# Worked Problems in Binder Design Against a MarR Family Protein

The target is a MarR family protein from *Nocardia*; the sequence shown may be one domain of it.

Target sequence: MTITEARVMAAVKQHGPQSIAEVAANTGLSPRSVRGAVDELAYRGWLRRSGDHWDFTENGRAYINTPRGRNALDVPPLKAQAR

Starting design, the first incumbent: SYALDKLDEDFVYHLYQVAHGNKDDEDIRKFKKDFIERFKKLSPEDREEMIKLMRELLNVYKKKLKRGENPENTRKVIKIIEDLLKEVEN

Predicted structure:
């Protein structure tokens, strides 16, 4: 799991079901990066699309509650760029 | 297009940093100027896509404000988006 995928999953864990724009706003990631991450996480069977939102599958929710899953989601937020 | 992808990335990141108190008024003024210059170089189709994202983000931040999330900074983000929409919409 990439750091981008981990940030997306952490945002869904914190905020519940989200659209691409909501995840982008909550993570600072570009819409393209968010879309690539949700597509990969859906391929793994961890996220699913419901209308305009992305949420955990049963398997994804189980994963994020394991010690390995919790550790994988413990990633730093995007930091401010130097001026 | 590549130009649109880079502008989307920079826009989202700038708003995120404003929302977290990491950008001052000078940073915001410089970004608005840079955004408008880059927006004008986009194709008509890419301009429409950028405006769509701006409106989606405006709605997202308005919901954040209603929930009381970082209200001072969230108001700044909303104003940035509204000011830029006025500049780039006919």
């Amino acid at each position: 799991m990439t750091i981008t995928e981990a940030r997306v999953m952490a945002a869904v864990k914190q905020h519940g079901p989200q659209s691409i724009a909501e995840v982008a706003a909550n993570t600072g990631l570009s819409p393209r990066s968010v879309r690539g991450a949700v597509d990969e996480l859906a391929y793994r069977g961890w996220l699913r699309r419901s209308g305009d939102h992305w949420d955990f599958t049963e398997n994804g929710r189980a994963y994020i509650n394991t010690p390995r899953g919790r550790n994988a989601l413990d990633v730093p937020p995007l930091k401010a760029q130097a001026r | 297009s590549y130009a649109l992808d880079k502008l989307d990335e920079d826009f989202v990141y700038h708003l995120y940093q404003v929302a977290h108190g990491n950008k001052d008024d000078e940073d915001i003024r410089k970004f608005k100027k840079d955004f408008i210059e880059r927006f004008k170089k986009l194709s008509p189709e890419d301009r429409e896509e950028m405006i769509k994202l701006m409106r989606e983000l405006l709605n997202v931040y308005k919901k954040k404000l209603k929930r009381g999330e970082n209200p001072e900074n969230t108001r700044k983000v909303i104003k940035i988006i509204e000011d830029l929409l006025k500049e780039v919409e006919n």

Structures and outcomes alike are computed here; no binding has been measured.

## 1. Y13R + Y16Q + E26T + V60A

Q: Is the Y13R + Y16Q + E26T + V60A variant predicted to bind the target worse than the starting design?

A: Yes, far worse by prediction, so the incumbent stays. On binder helix 1, Tyr13 lies against target Leu78 and hydrogen-bonds to the backbone of target Lys79 and Gln81, while Tyr16 covers target Asn26, Thr27 and Gly28. Val60, on helix 3, touches target Ala21 and Glu22; Glu26 has no steady contact. The variant has no reliable predicted placement, so its new contacts can't be read. Losing Tyr13's aromatic contact may contribute, but four substitutions came together.

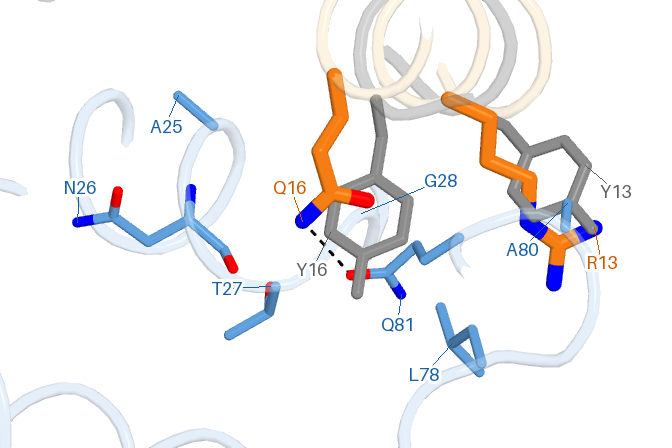
Y13R and Y16Q near target Asn26, Gly28 and Leu78, with old side chains gray, new ones orange and target residues blue. Only one of the repeated predictions is pictured each time, with dashes for its possible hydrogen bonds; only those that persist from model to model count as bonds in the text.

## 2. V12A + Y16N + L53D

Q: I'm deciding whether to order the V12A + Y16N + L53D variant. Is it predicted to bind the target better or worse than the incumbent?

A: Better; predicted binding improves, and this variant becomes the incumbent. On helix 1, Val12 touched target Ala24, Gly28 and Pro31, whereas Ala12 meets target Ser30. Asn16 gives up Tyr16's broad contact but hydrogen-bonds to the backbone of target Ala25 and still touches Gly28. On helix 3, Asp53 keeps Leu53's contact with target Pro31. Binder Leu4 and Asp8 now reach target Arg32. Asp53 may also help by bringing negative charge towards an arginine-rich surface, though the three substitutions aren't separated.

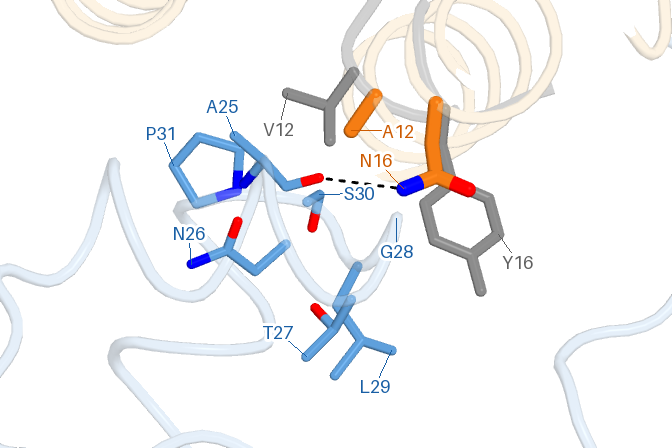
V12A and Y16N near target Ala25, Gly28, Ser30 and Pro31.

## 3. D8Y + A12T + R38K + D53Y

Q: Is it correct to say that the D8Y + A12T + R38K + D53Y variant is predicted to outperform the incumbent?

A: Incorrect; predicted performance is on par, and the incumbent stays. On helix 1, Asp8 contacted target Ser30 and Arg32 and hydrogen-bonded to the backbone of Arg32; Tyr8 lies on Pro31 and Arg32 instead. Thr12 trades Ser30 for target Ala24, Gly28 and Leu29. Tyr53 still meets Pro31, and residue 38, on helix 2, has no steady contact either way. Binder Asp5 gains contact with Arg32, but Leu4 loses it and Leu57 leaves Pro31. These gains and losses may roughly cancel.

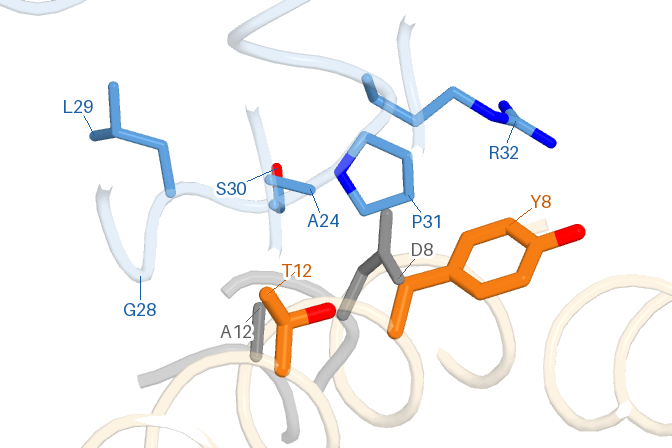
D8Y and A12T near target Ala24, Gly28, Pro31 and Arg32.

## 4. Y2D + N16F + D53F + L57Y

Q: Is the Y2D + N16F + D53F + L57Y variant predicted to bind the target less well than the incumbent?

A: Yes, much less well, so the incumbent stays. Asn16 had its hydrogen bond to the backbone of target Ala25, Asp53 touched Pro31, and Leu57, also on helix 3, sat against Ala25 and Pro31. Tyr2, near the start of helix 1, had no steady contact. No trustworthy pose emerges for the variant. Phe16 cannot replace Asn16's side-chain hydrogen bond, which may hurt, but the other substitutions could matter as much.

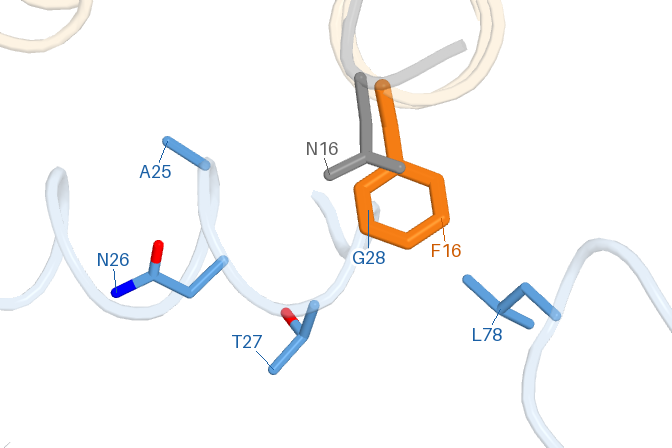
N16F near target Ala25, Asn26, Thr27 and Gly28.

## 5. D5L + D8H + D34E + V60L

Q: Any predicted binding benefit from D5L + D8H + D34E + V60L?

A: None. The combination is a large predicted liability, and the incumbent stays. Asp5, on helix 1, formed a salt bridge with target Arg32, and Asp8 hydrogen-bonded to that arginine's backbone. Val60 touched Ala21 and Glu22, while Asp34, on helix 2, made no steady contact. The variant's placement is too uncertain to assign new contacts. Leucine has no charge to pair with Arg32, a likely part of the loss, though the group was never split.

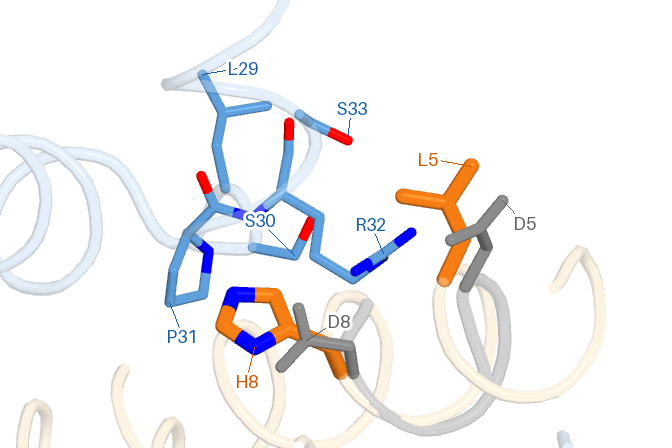
D5L and D8H near target Ser30, Pro31 and Arg32, with the variant laid onto the earlier design's pose.

## 6. D8T + N16Y + D53L + V88I

Q: Does D8T + N16Y + D53L + V88I reduce predicted binding to the target?

A: Yes, sharply, and the incumbent stays. The substitutions replace Asp8 beside target Ser30 and Arg32, Asn16 beside Ala25 and Gly28, and Asp53 beside Pro31. Val88, on helix 4, had no steady contact. The prediction offers no dependable pose for the new side chains. Removing two acids near the target's arginines may weaken charge attraction, but this set cannot show which substitution does the damage.

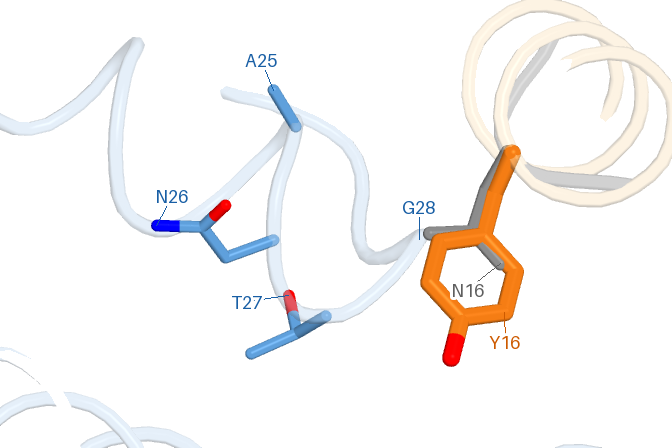
N16Y near target Ala25, Asn26, Thr27 and Gly28, with the variant laid onto the earlier design's pose.

## 7. D8G + V18T

Q: Is the D8G + V18T variant predicted to bind the target worse than the incumbent?

A: No, better, and it becomes the incumbent. Gly8 loses Asp8's contacts with target Arg32 and only grazes Ser30. Residue 18, further along helix 1, has no steady contact before or after. Elsewhere, binder Glu49 on helix 3 gains a salt bridge with target Arg35. That added charge pairing may outweigh what Asp8 gave up, but the contacts don't reveal how much either substitution contributes.

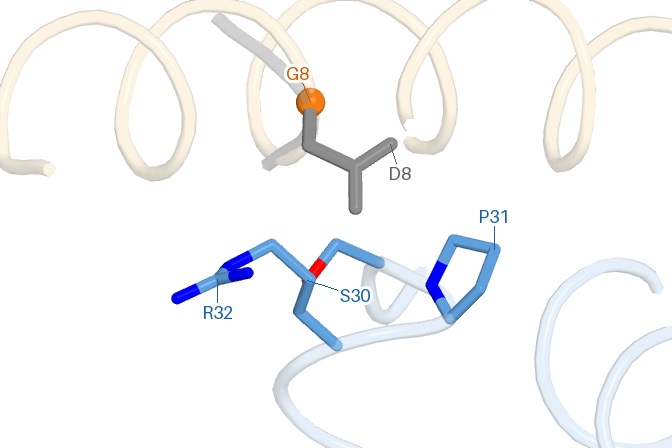
D8G near target Ser30, Pro31 and Arg32.

## 8. D10W + Y13W + E49F

Q: I'm deciding whether to order the D10W + Y13W + E49F variant. Is it predicted to bind the target better or worse than the incumbent?

A: Worse; predicted binding drops by a wide margin, and the incumbent stays. Tyr13 contacted target Leu78 and Lys79 and shared a backbone-to-backbone hydrogen bond with Gly28. Glu49 made salt bridges with Arg32 and Arg35, while Asp10, on helix 1, only brushed Lys79. The new arrangement isn't predicted with confidence. Phenylalanine cannot form Glu49's salt bridges, a plausible contributor alongside the two bulky tryptophans.

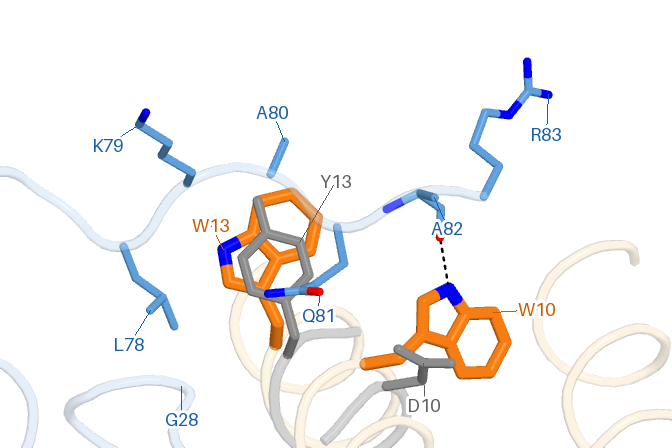
D10W and Y13W near target Gly28, Leu78, Lys79 and Ala80.

## 9. I36V + K63R

Q: Is it correct to say that the I36V + K63R variant is predicted to outperform the incumbent?

A: Incorrect; the two are predicted to perform about equally, and the incumbent stays. Residue 36, on helix 2, lacks steady target contact as either isoleucine or valine. On helix 3, Lys63 had none, whereas Arg63 forms a salt bridge with target Glu22. The opposite charges suit each other, yet the extra pairing brings no clear predicted gain. The contacts don't explain why.

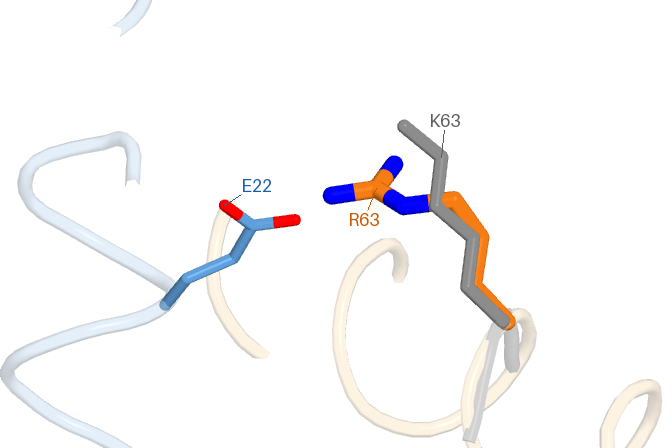
K63R near target Glu22.

## 10. D5W + G8N + A12H

Q: Is the D5W + G8N + A12H variant predicted to bind the target less well than the incumbent?

A: Yes, less well, and the incumbent stays. Trp5 loses Asp5's salt bridge and merely skims target Arg32. Asn8 lightly touches Ser30 and Pro31, and His12 spreads over Leu29, Ser30 and Pro31. Binder Lys6 gains a hydrogen bond to target Gln81, but Glu49 and Asp53 both lose their salt bridges with Arg35. The lost charge pairing probably outweighs the added contacts, though no single substitution can be blamed.

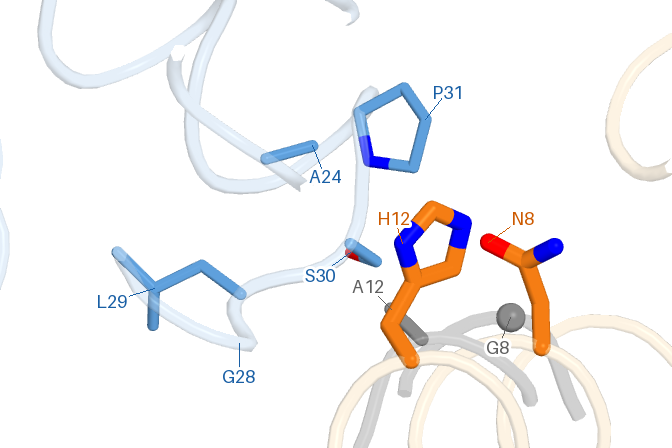
G8N and A12H near target Gly28, Leu29, Ser30 and Pro31.

## 11. N16Q + E49A + D53Y

Q: Any predicted binding benefit from N16Q + E49A + D53Y?

A: None. It's a large predicted liability, and the incumbent stays. Glu49 bridged target Arg32 and Arg35; Asp53 bridged Arg35 and touched Pro31. Asn16 hydrogen-bonded to the backbone of Ala25. The variant lacks a well-defined predicted pose. Neither alanine nor tyrosine supplies the negative charge of the acids it replaces, a likely reason for the drop, with N16Q's share unknown.

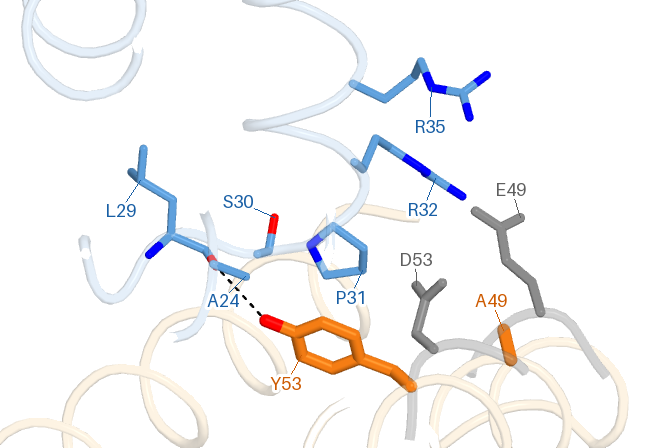
E49A and D53Y near target Pro31, Arg32 and Arg35.

## 12. H20K + D27E + E56D + N73S

Q: Does H20K + D27E + E56D + N73S reduce predicted binding to the target?

A: No, it increases it, and this variant becomes the incumbent. Residue 20, near the end of helix 1, and residue 73, on helix 4, have no steady contact before or after. On helix 2, Asp27 had a salt bridge with target Arg83 that Glu27 does not keep. Asp56, on helix 3, grazes Ala21 just as Glu56 did. The listed contacts don't explain the improvement, and the four substitutions remain unseparated.

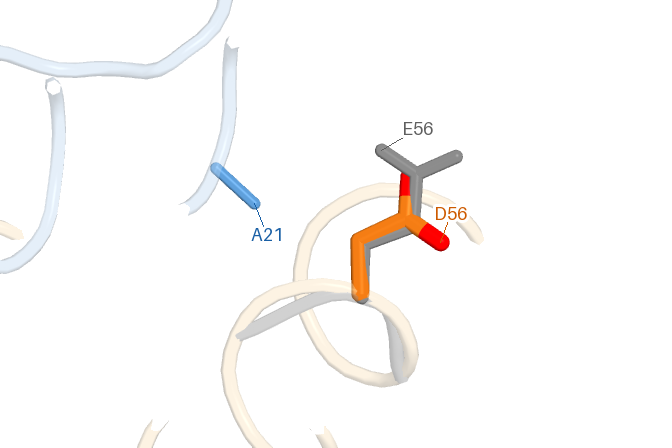
E56D near target Ala21.

## 13. G8S + N16Y

Q: Is the G8S + N16Y variant predicted to bind the target worse than the incumbent?

A: No, about equally, so the incumbent stays. Ser8 makes only light contact with target Ser30 and Arg32. Tyr16 gives up Asn16's hydrogen bond to the backbone of Ala25 but spreads over Asn26, Thr27 and Gly28. Tyr13's backbone-to-backbone bond with Gly28 also disappears. The larger surface of Tyr16 may offset the lost hydrogen bonds. N16Y, part of a losing set in variant 6, is therefore not ruinous in every context.

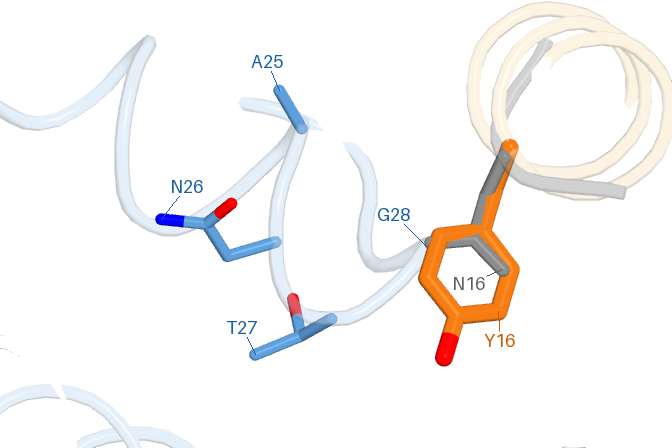
N16Y near target Ala25, Asn26, Thr27 and Gly28.

## 14. L4Y + D5E

Q: I'm deciding whether to order the L4Y + D5E variant. Is it predicted to bind the target better or worse than the incumbent?

A: Neither; predicted binding is about the same, and the incumbent stays. At the start of helix 1, Tyr4 keeps Leu4's contact with target Arg32 and adds a hydrogen bond to Arg35. Glu5 retains Asp5's salt bridge with Arg32, as its matching charge would suggest. Against that, Glu49 loses its own salt bridge with Arg32.

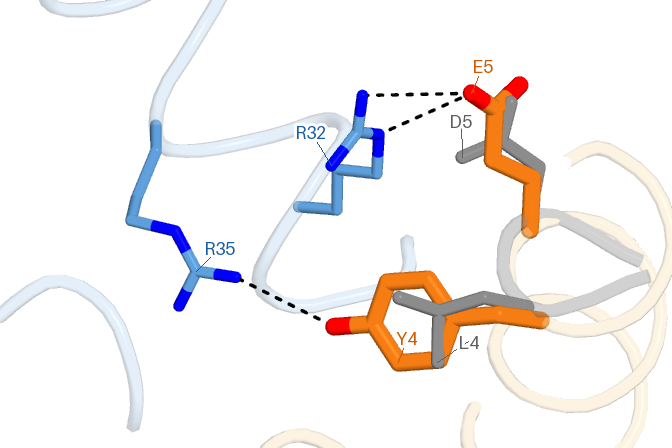
L4Y and D5E near target Arg32 and Arg35.

## 15. R55K + V60A

Q: Is it correct to say that the R55K + V60A variant is predicted to outperform the incumbent?

A: Incorrect; predicted performance is on par, and the incumbent stays. Both residues sit on helix 3. Position 55 has no steady contact as arginine or lysine. Ala60 still touches target Ala21 and Glu22, as Val60 did, so a smaller nonpolar side chain appears sufficient there. Binder Arg67 gains a salt bridge with Glu22, without a clear predicted advantage.

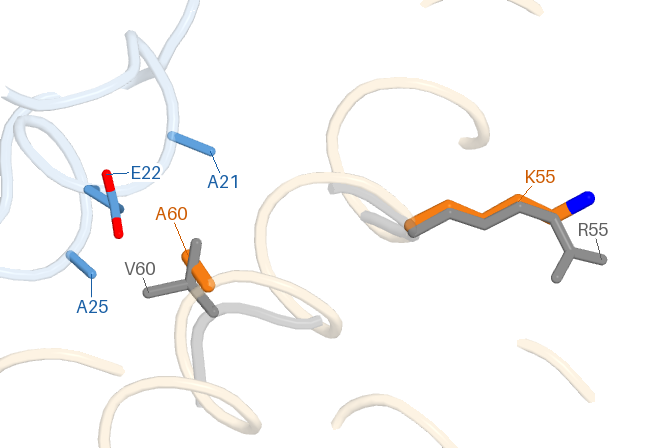
R55K and V60A near target Ala21, Glu22 and Ala25.

## 16. K6S + A12I + D53V + L57V

Q: Is the K6S + A12I + D53V + L57V variant predicted to bind the target less well than the incumbent?

A: Yes, far less well, and the incumbent stays. The binder is predicted to sit differently on the target. Ile12 contacts Ala21, Ala24 and Pro31 rather than Ser30. Val53 loses the salt bridge with Arg35 and only skims Ala21, while Val57 keeps Ala25 but not Ala21 or Pro31. Residue 6 has no steady contact either way. Bulk at position 12 and lost charge at 53 are both plausible causes.

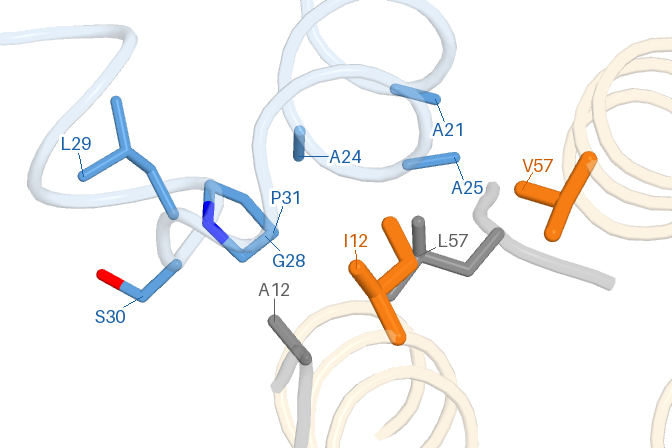
A12I and L57V near target Ala21, Ala24, Ala25 and Pro31.

## 17. A12V + N16K + T18S

Q: Any predicted binding benefit from A12V + N16K + T18S?

A: None. It's a predicted liability, and the incumbent stays. Val12 moves from target Ser30 to Gly28. Lys16 keeps Asn16's contacts, including the hydrogen bond to the backbone of Ala25, and residue 18 remains without steady contact. Asp5 swaps its salt bridge with Arg32 for hydrogen bonds to Ser30 and Ser33, and Tyr13 loses its contacts with Gly28 and Leu78. The larger Val12 may disturb these neighbours, but Lys16 also adds charge.

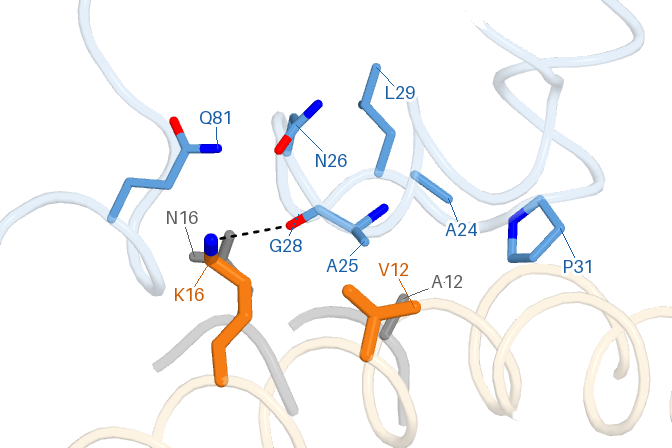
A12V and N16K near target Ala24, Ala25, Gly28 and Pro31.

## 18. A12M + V60L

Q: Does A12M + V60L reduce predicted binding to the target?

A: Yes, it reduces it, and the incumbent stays. Met12 reaches target Ala24, Ala25, Gly28 and Pro31, more than Ala12 touched, while Leu60 keeps Val60's contacts with Ala21 and Glu22. Yet the predicted pose shifts: Asp5 loses its salt bridge with Arg32, and Tyr13 loses Gly28 and Leu78. Met12's size may force that shift, although V60L could contribute.

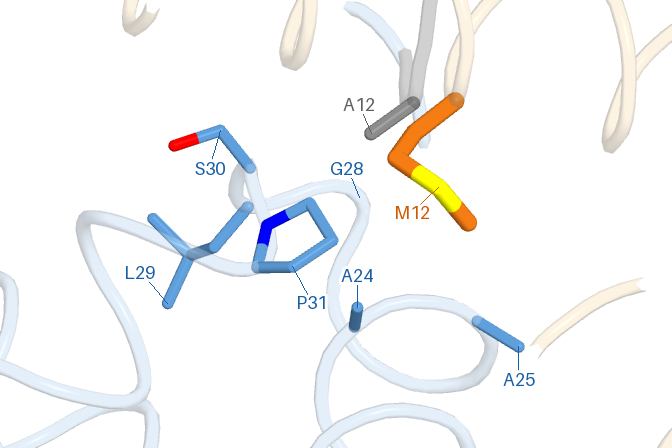
A12M near target Ala24, Ala25, Gly28 and Pro31.

## 19. E9V + Y13N + E49I

Q: Is the E9V + Y13N + E49I variant predicted to bind the target worse than the incumbent?

A: Yes, far worse, and the incumbent stays. Glu9, on helix 1, only brushed target Gly28, Ser30 and Ser33. Tyr13 contacted Leu78, Lys79 and Ala80, and Glu49 bridged Arg32 and Arg35. No secure pose is predicted afterwards. Isoleucine cannot replace Glu49's charge, and asparagine lacks Tyr13's aromatic ring; either loss could matter.

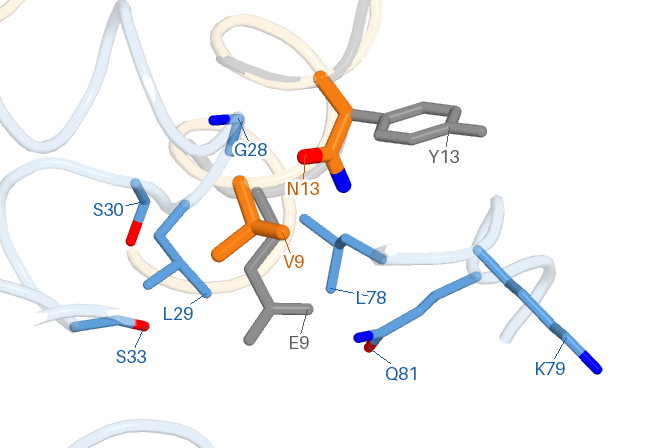
E9V and Y13N near target Gly28, Ser30, Leu78 and Lys79, with the variant laid onto the earlier design's pose.

## The best design and what this target wants

The overall best is variant 12, predicted to be far better than the starting design. It combines V12A + Y16N + L53D, D8G + V18T and H20K + D27E + E56D + N73S.

Final design: SYALDKLGEDFAYHLNQTAKGNKDDEEIRKFKKDFIERFKKLSPEDREEMIKDMRDLLNVYKKKLKRGENPESTRKVIKIIEDLLKEVEN

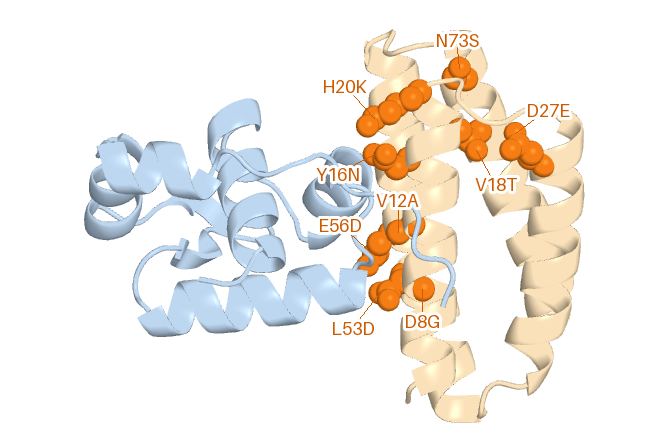
The whole final complex, with the target pale blue, the binder pale orange and side chains that differ from the start as orange spheres.

The predictions favor acids facing the target's arginines: Asp5 towards Arg32, Glu49 towards Arg32 and Arg35, and Asp53 towards Arg35. Glutamate also serves at position 5. Uncharged replacements at 5 and 49 appear only in losing sets. Position 53 is less clear, since tyrosine held level once, before failing in another set.

Position 12 favors a small side chain beside Ser30. Alanine sits in the best design and threonine held level in one set, while valine, isoleucine, methionine and histidine all came with losses. Position 8 can also be small and make little contact.

Tyr13 is best kept against Leu78, Lys79 and Ala80; arginine, tryptophan and asparagine all appear in sets that fell far behind. Asn16 suits the edge near Ala25 and Gly28, with tyrosine a possible alternative. On helix 3, Leu57 and a modest nonpolar residue at 60, valine or alanine, cover Ala21 and its neighbours.

What to avoid, then, is removing the acids, adding bulk at position 12 or replacing Tyr13. Every variant combined substitutions, so these remain inferences, and the gain from variant 12 shows that contacts alone don't account for everything.